# Shaping a minibinder against a transglutaminase-like protein

A tryptophan stands out among the tyrosines, phenylalanines and arginines of this site on a transglutaminase-like domain-containing protein from Lachnospiraceae. The binder is a 65-residue minibinder. Nothing here is measured: structures and outcomes alike are predictions.

Target sequence: MNICFAKNLFAMQQTESSAGQVDVAGQLSSQMCSQYPEFECLGEDVLDALEGGRENGSFIKTDIVFDSQEEAFSFGRYYYRYIYLGKEEVTLYSFDENGKFVIYVSCGNPARAVSEHSQVQDRLSEVVQKCSTLGDREKAEYFYDWVYDNVSYDQTLKNRTIYDAVMNGNAVCWGYVSAYLMLCRNAGLICEPVYAGDHAWNRTWLDGEWRYCDITWDKSLGGTRWKFITQKDMDMDSMHNNL

Starting binder: GPLEEKTIQVFNYSKAAVYNIAEPILKELRKDYEFPDEGVKKKLDQDSGLYILTVRVKLRRKKKN

Backbone model:
Amino acid sequence: MNICFAKNLFAMQQTESSAGQVDVAGQLSSQMCSQYPEFECLGEDVLDALEGGRENGSFIKTDIVFDSQEEAFSFGRYYYRYIYLGKEEVTLYSFDENGKFVIYVSCGNPARAVSEHSQVQDRLSEVVQKCSTLGDREKAEYFYDWVYDNVSYDQTLKNRTIYDAVMNGNAVCWGYVSAYLMLCRNAGLICEPVYAGDHAWNRTWLDGEWRYCDITWDKSLGGTRWKFITQKDMDMDSMHNNL
Amino acid sequence: GPLEEKTIQVFNYSKAAVYNIAEPILKELRKDYEFPDEGVKKKLDQDSGLYILTVRVKLRRKKKN
Repeated sequence: MNICFAKNLFAMQQTESSAGQVDVAGQLSSQMCSQYPEFECLGEDVLDALEGGRENGSFIKTDIVFDSQEEAFSFGRYYYRYIYLGKEEVTLYSFDENGKFVIYVSCGNPARAVSEHSQVQDRLSEVVQKCSTLGDREKAEYFYDWVYDNVSYDQTLKNRTIYDAVMNGNAVCWGYVSAYLMLCRNAGLICEPVYAGDHAWNRTWLDGEWRYCDITWDKSLGGTRWKFITQKDMDMDSMHNNL
Repeated sequence: GPLEEKTIQVFNYSKAAVYNIAEPILKELRKDYEFPDEGVKKKLDQDSGLYILTVRVKLRRKKKN
């Protein structure tokens, strides 16, 4: 029921410990976001390159250049987690040109990629606008409820993108996680994905502490068992601890 | 010419996609560079569902004008 992509696919900067471990994905995500605030602007440069892109070859050079491989690597990770919202496959790569790391993008259908991204962005903006006058806790609850009400679990295990969740209402756990994540981030809330095993969920920084949500499992089971629970409650939760 | 090293990193949520992009890039490099035996090293890593293929290429620019 809780079928998701496996968190253990994340090998480069995570060292998974066995149990009660630091929430490595959440810790790294939070640290990465605070460390690279400029990446949002650079993400727009990738979209601009796709709009002006060429057919055939699919090796569209962007204006993005980094001085180090570490920065280029961090941008690639950020791009896929927080920037690109479409379903059309977009491949980002960096290439070492005279000691500089240039960002390229390849896409079989750039027009579709840009259109899908914009559709999701517009839908997220509409949802965020509906709660724009609410406080942070009320916004987070509004977003939880929106995802809960509008997304059902994809039993075919194929629909994994935010596009699938937001536009078609049907996705696996990453669709739920990324929809909630991006609603929160677009509203100025601090929100991060959390991983264990092949499952992902969310935490939101509210009132000076992390509050955890597993909308995927709540929707699948028909309840609110994991709706904004505390760190203590999450640490003691046997279902998540056994992932 | 002197032996150089270049790095390519490819990012995608699809494992097949990162390999499919890397190969044409290597083909393009071969137009201007020679690769010594075992000069191409590939490493696949993963980050929360994101595949990251790092390709390190030892190469020497072909003599040409």

Each round mutates the template, meaning the best binder so far, and its mutations carry forward only where stated.

## The second strand and its loop

Problem: Would the D45L/S48G variant bind more weakly than the starting template, or more strongly?

Solution: Much more strongly, by prediction, and it becomes the template. In strand 2, Asp45 lies against target Met12, whereas Leu45 meets target Phe73. In the loop, Gly48 gives up serine's hydrogen bond to target Arg81 and contact with target Tyr195. Leucine suits an aromatic neighbour and glycine may ease the turn, but their contributions cannot be separated.

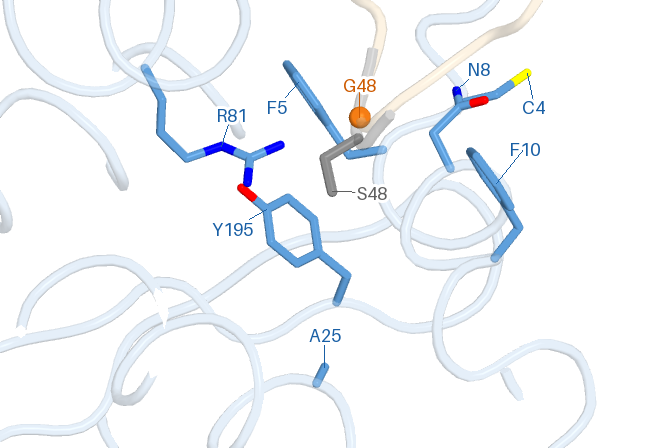
S48G near target Arg81 and Tyr195, with the old side chain gray, the new residue orange and target residues blue. The close-ups each come from a single predicted structure, whose polar contacts are dashed; the description keeps to bonds found in a majority of the models.

## The helix and the pairing strand

Problem: Is T7N/I21F/L50E likely to strengthen binding?

Solution: No, it is predicted to weaken it greatly, and no reliable binding arrangement emerges. In the template, Thr7 in strand 1 pairs with the backbone of target Asp96, helix residue Ile21 rests on target Thr91 and Tyr93, and Leu50 in strand 3 meets target Arg77 and Tyr80. Crowding at 21 or a partly buried charge at 50 could be responsible.

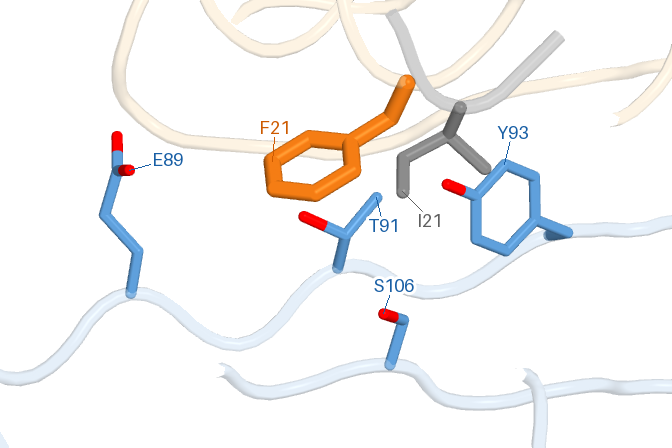
I21F beside target Thr91 and Tyr93.

Problem: How does I25M affect binding?

Solution: Predicted binding improves, and the template takes on Met25. This helix position keeps its contacts with target Tyr93 and Phe95 but leaves target Phe59. Flexible methionine may fit the rings more comfortably, though the contacts alone do not explain the gain.

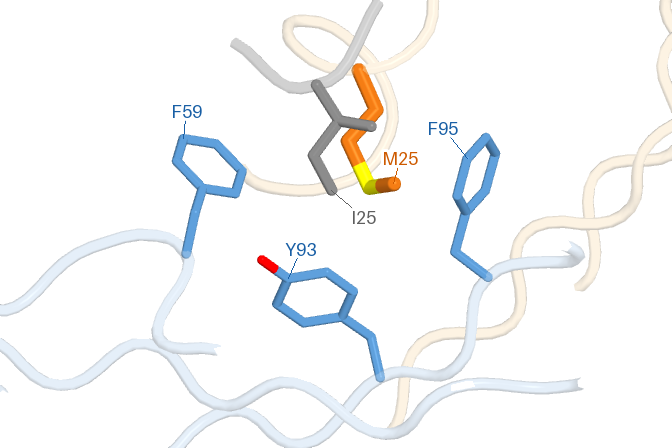
I25M among target Phe59, Tyr93 and Phe95.

Problem: Does the V10W/G49Q variant gain or lose affinity relative to the template?

Solution: It loses a great deal of predicted affinity. In strand 1, Trp10 adds target Thr91 to valine's contact with target Tyr93. In the loop, Gln49 reaches target Trp174, where glycine has no lasting partner. Binder Asn12, however, loses target Glu89, so the bulky indole may disturb its neighbours.

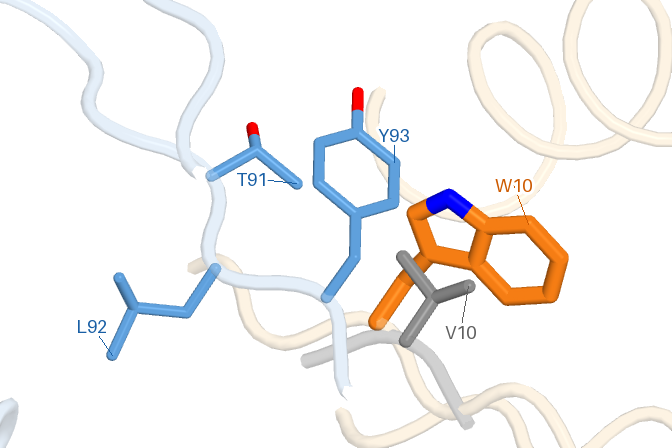
V10W beside target Thr91, Leu92 and Tyr93.

Problem: Would Q9V/Y13M make binding weaker or stronger?

Solution: Weaker, as modelled. Val9 in strand 1 preserves glutamine's contact with target Phe73 and backbone pairing with target Ser94. In the following loop, Met13 still touches target Tyr80 but lacks tyrosine's hydrogen bond to its backbone, and trades target Arg160 for Trp174. That missing bond is a plausible cause.

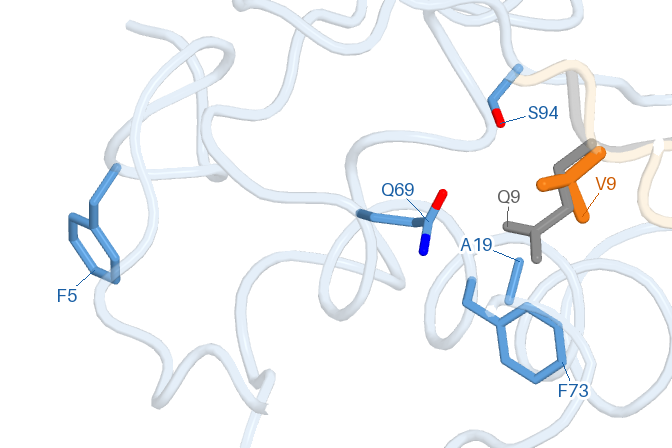
Q9V near target Phe73 and Ser94.

Problem: Is T7L/I8Y likely to tighten binding?

Solution: No, a large weakening is expected. In strand 1, Leu7 keeps the backbone bond to target Asp96 and adds target Gln69 and Phe101, while Tyr8 lies on target Phe95 as isoleucine does. These contacts leave the loss unexplained.

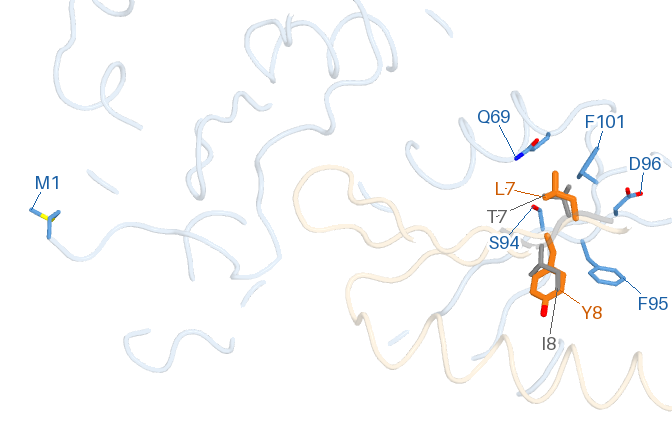
T7L and I8Y with target Gln69, Phe95, Asp96 and Phe101.

Problem: What is the binding outcome of P24V?

Solution: Predicted binding is impaired. Pro24 in the helix only grazes target Phe59, while valine settles against it. Closer packing would ordinarily help, so this contact does not account for the result.

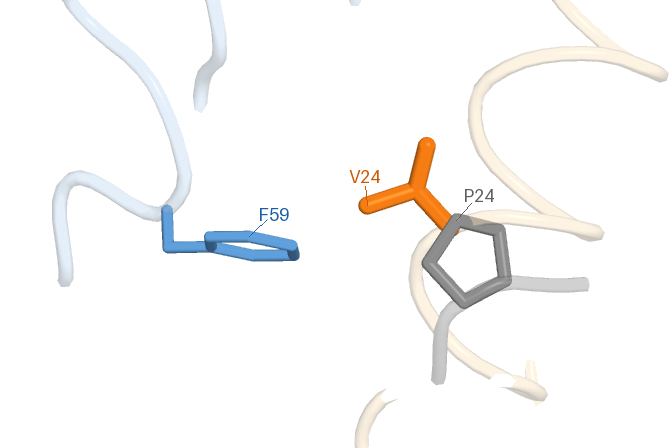
P24V beside target Phe59.

Problem: Does N12G/I21L/P24I raise or lower affinity?

Solution: It lowers the computed affinity. In the helix, Leu21 retains target Phe59, Thr91 and Tyr93, and Ile24 meets target Phe59 more fully than proline. In strand 1, Gly12 loses asparagine's hydrogen bond to target Thr91 and most contact with target Glu89. Binder Tyr13 finds new partners but drops its bond to target Tyr80, suggesting that glycine may loosen this end of the strand.

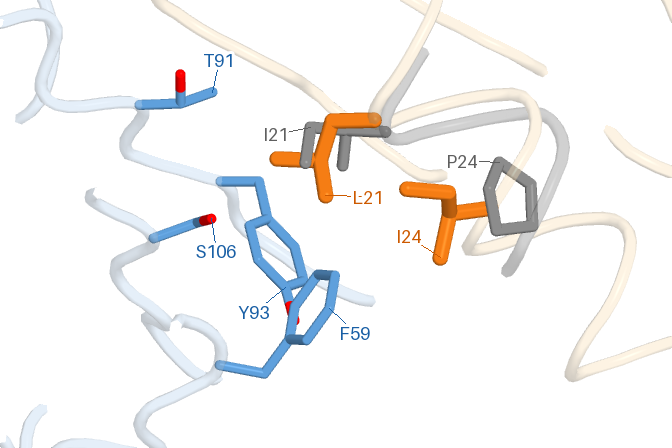
I21L and P24I near target Phe59, Thr91 and Tyr93.

## The loops and their neighbours

Problem: Would the I8R/S14A/G48R variant bind more weakly or more strongly?

Solution: Far more weakly, by prediction, with no dependable placement on the target. In the template, Ile8 in strand 1 lies on target Phe95, while loop residues Ser14 and Gly48 skim target Glu89 and Tyr195 respectively. Arginine may suit the nonpolar contact at 8 poorly, or be repelled at 48 by target Arg77 and Arg81.

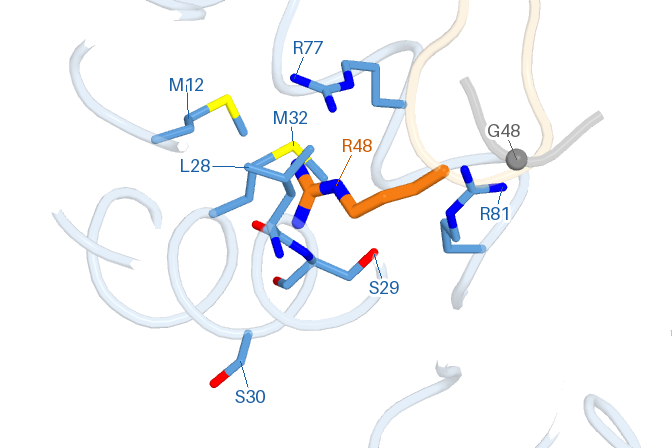
G48R, laid onto the template's pose, near target Arg77 and Arg81.

Problem: Is I21V/P24L/G49P likely to strengthen binding?

Solution: Yes, it is predicted to, and this variant becomes the template. In the helix, the smaller Val21 keeps target Thr91 and Tyr93 but releases target Phe59, which Leu24 now covers. Loop residue Pro49 gains target Trp174. The binder shifts, bringing its Leu44 onto target Val22 and its Met25 off target Tyr93. Helix repacking and a stiffer loop may both help, but no mutation can be singled out.

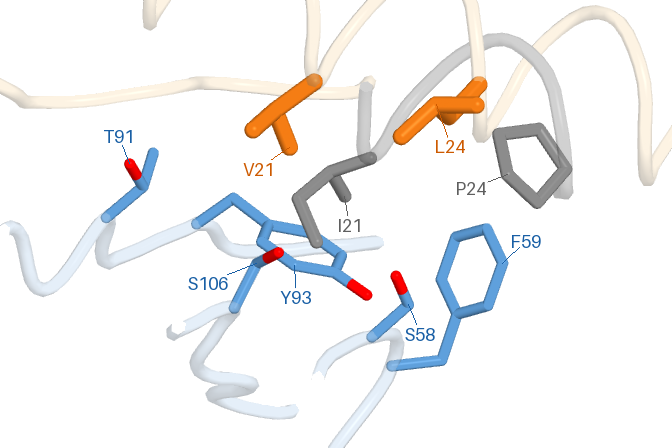
I21V and P24L with target Phe59, Thr91 and Tyr93.

## Around the target's arginines

Problem: How does L50F change binding?

Solution: Modelled binding is impaired. In strand 3, Phe50 extends leucine's contact with target Tyr80 to target Arg81 and Trp174. Yet binder Asn12 and Tyr13 lose their hydrogen bonds to the backbones of target Val90 and Tyr80. The larger ring seems to win contact at the expense of nearby polar geometry.

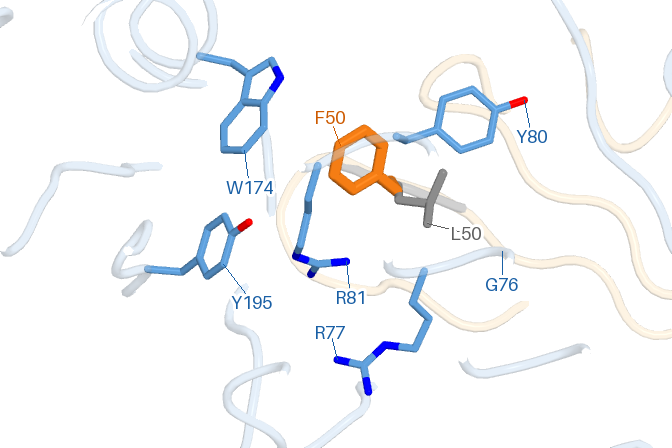
L50F among target Tyr80, Arg81 and Trp174.

Problem: Does the Y19F/P49N variant gain or lose affinity?

Solution: Neither; predicted affinity is about the same, and the template stays. In the helix, Phe19 loses only tyrosine's faint touch on target Val22. Loop residue Asn49 keeps target Trp174 and hydrogen-bonds to target Arg81, while binder Tyr13 loses its bond to that tryptophan. Gains and losses may cancel.

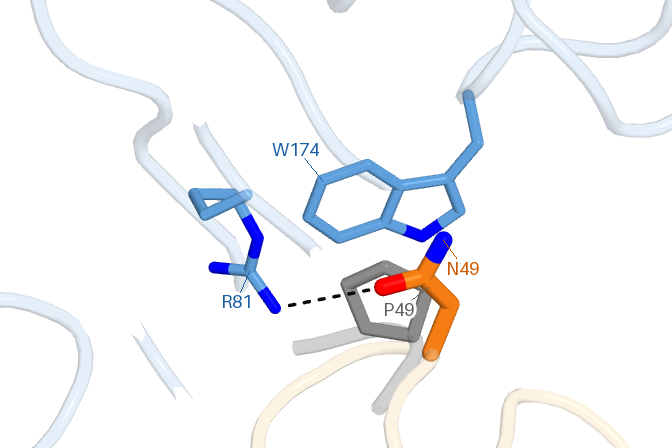
P49N beside target Arg81 and Trp174.

Problem: Would D47Y/L50F leave binding weaker or stronger?

Solution: Much weaker, as computed. Asp47 in strand 2 forms salt bridges with target Arg77 and Arg81 and a hydrogen bond to target Tyr195. Tyr47 merely leans on target Phe73 and Arg77, Phe50 again spreads onto target Arg81 and Trp174, and the binder shifts. Since L50F alone costs less, losing the carboxylate probably adds to the damage.

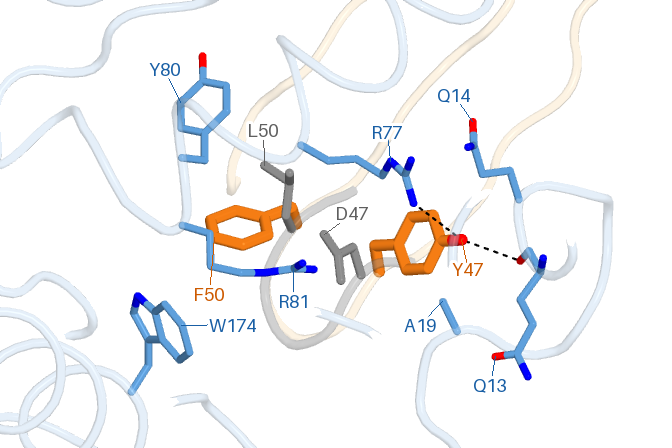
D47Y and L50F near target Arg77, Tyr80, Arg81 and Trp174.

Problem: Is K6Y/D47E/L50A likely to improve binding?

Solution: No, predicted binding falls sharply. Tyr6 in strand 1 touches target Phe95 as lysine does. Glu47 keeps the salt bridge to target Arg77 but loses target Arg81 and Tyr195, Ala50 scarcely reaches target Tyr80, and the binder moves. Side-chain length may matter at both 47 and 50, though this round isolates neither.

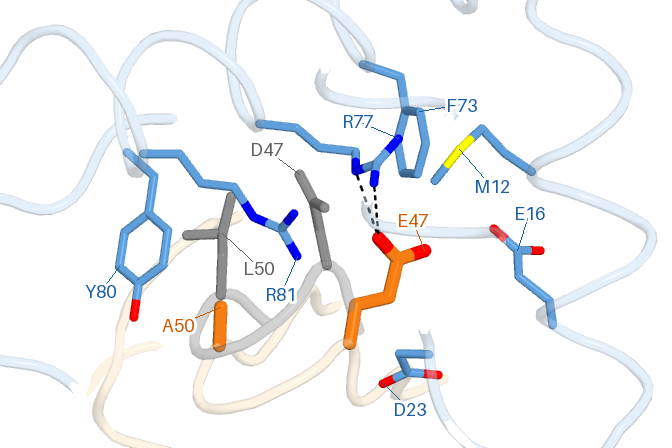
D47E and L50A with target Arg77, Tyr80 and Arg81.

## The aromatic patches

Problem: What does T7I/F11Y/Y13R do to binding?

Solution: It is expected to impair it. In strand 1, Ile7 adds target Gln69 and Phe101, and Tyr11 keeps phenylalanine's contacts while bonding to the backbone of target Ala72. Loop residue Arg13 bonds to the backbone of target Gly86, abandoning target Tyr80, Arg160 and Trp174. Those losses may outweigh the additions.

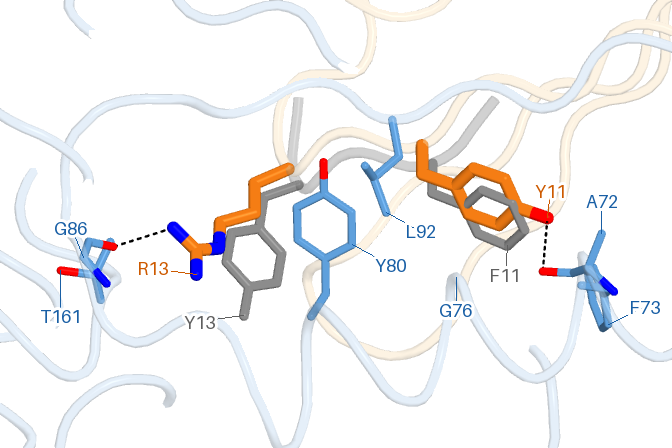
F11Y and Y13R near target Ala72, Tyr80 and Gly86.

Problem: Does the L24E/M25I variant gain or lose affinity against the template?

Solution: Neither; computed affinity is roughly conserved, and the template stays. In the helix, Glu24 lets go of target Phe59, and Ile25 meets target Tyr93 in place of target Phe59 and Phe95. The contacts do not explain the tie, but methionine's earlier advantage may depend on its neighbours.

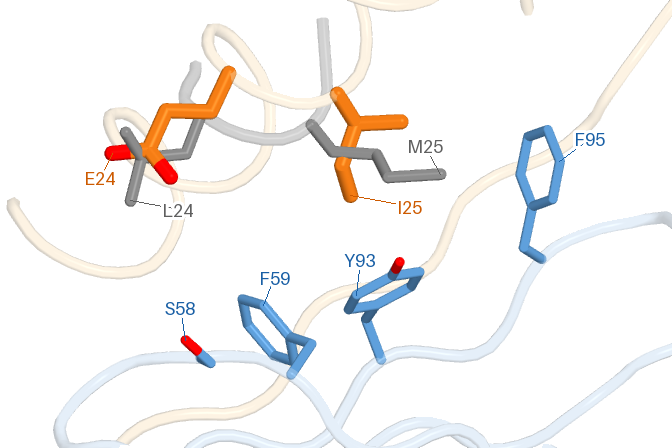
L24E and M25I beside target Phe59, Tyr93 and Phe95.

## The whole interface

The best design carries I21V, P24L, I25M, D45L, S48G and G49P. It is predicted to bind far better than the start, with a confidently modelled interface.

Final binder: GPLEEKTIQVFNYSKAAVYNVAELMLKELRKDYEFPDEGVKKKLLQDGPLYILTVRVKLRRKKKN

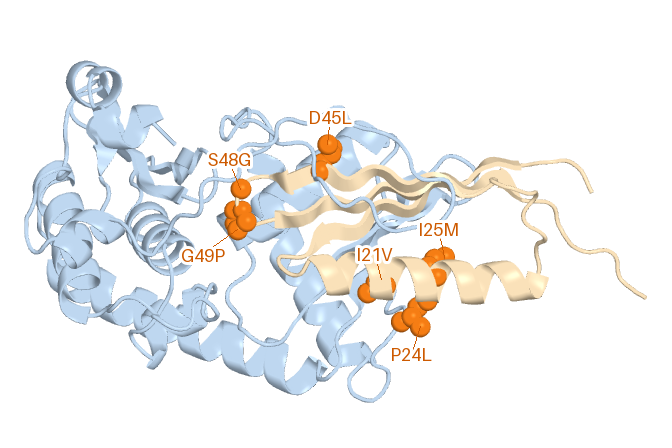
The final complex, with the target pale blue, the binder pale orange and side chains that differ from the start as orange spheres.

The predictions favor a binder whose first strand pairs, through positions 7, 9 and 11, with the backbones of target Asp96, Ser94 and Leu92. Binder Phe11 fits against target Phe73, Gly76 and Tyr80, followed by the hydrogen-bonding side chains of binder Asn12 and Tyr13. They also favor a short acid at 47 between target Arg77 and Arg81, and a medium-sized nonpolar residue at 50 against target Tyr80.

Around these, the favored combination has aliphatic or methionine side chains at 21, 24, 25 and 45 facing target rings, and a Gly48–Pro49 loop beside target Trp174, although 24, 25 and 49 tolerate some alternatives. The predictions argue against Phe50 and Val24 individually and, less specifically, against combinations that enlarge positions 8 or 10 or replace binder Asn12, Tyr13 or Asp47. Extra contact alone is a poor guide to predicted binding at this site.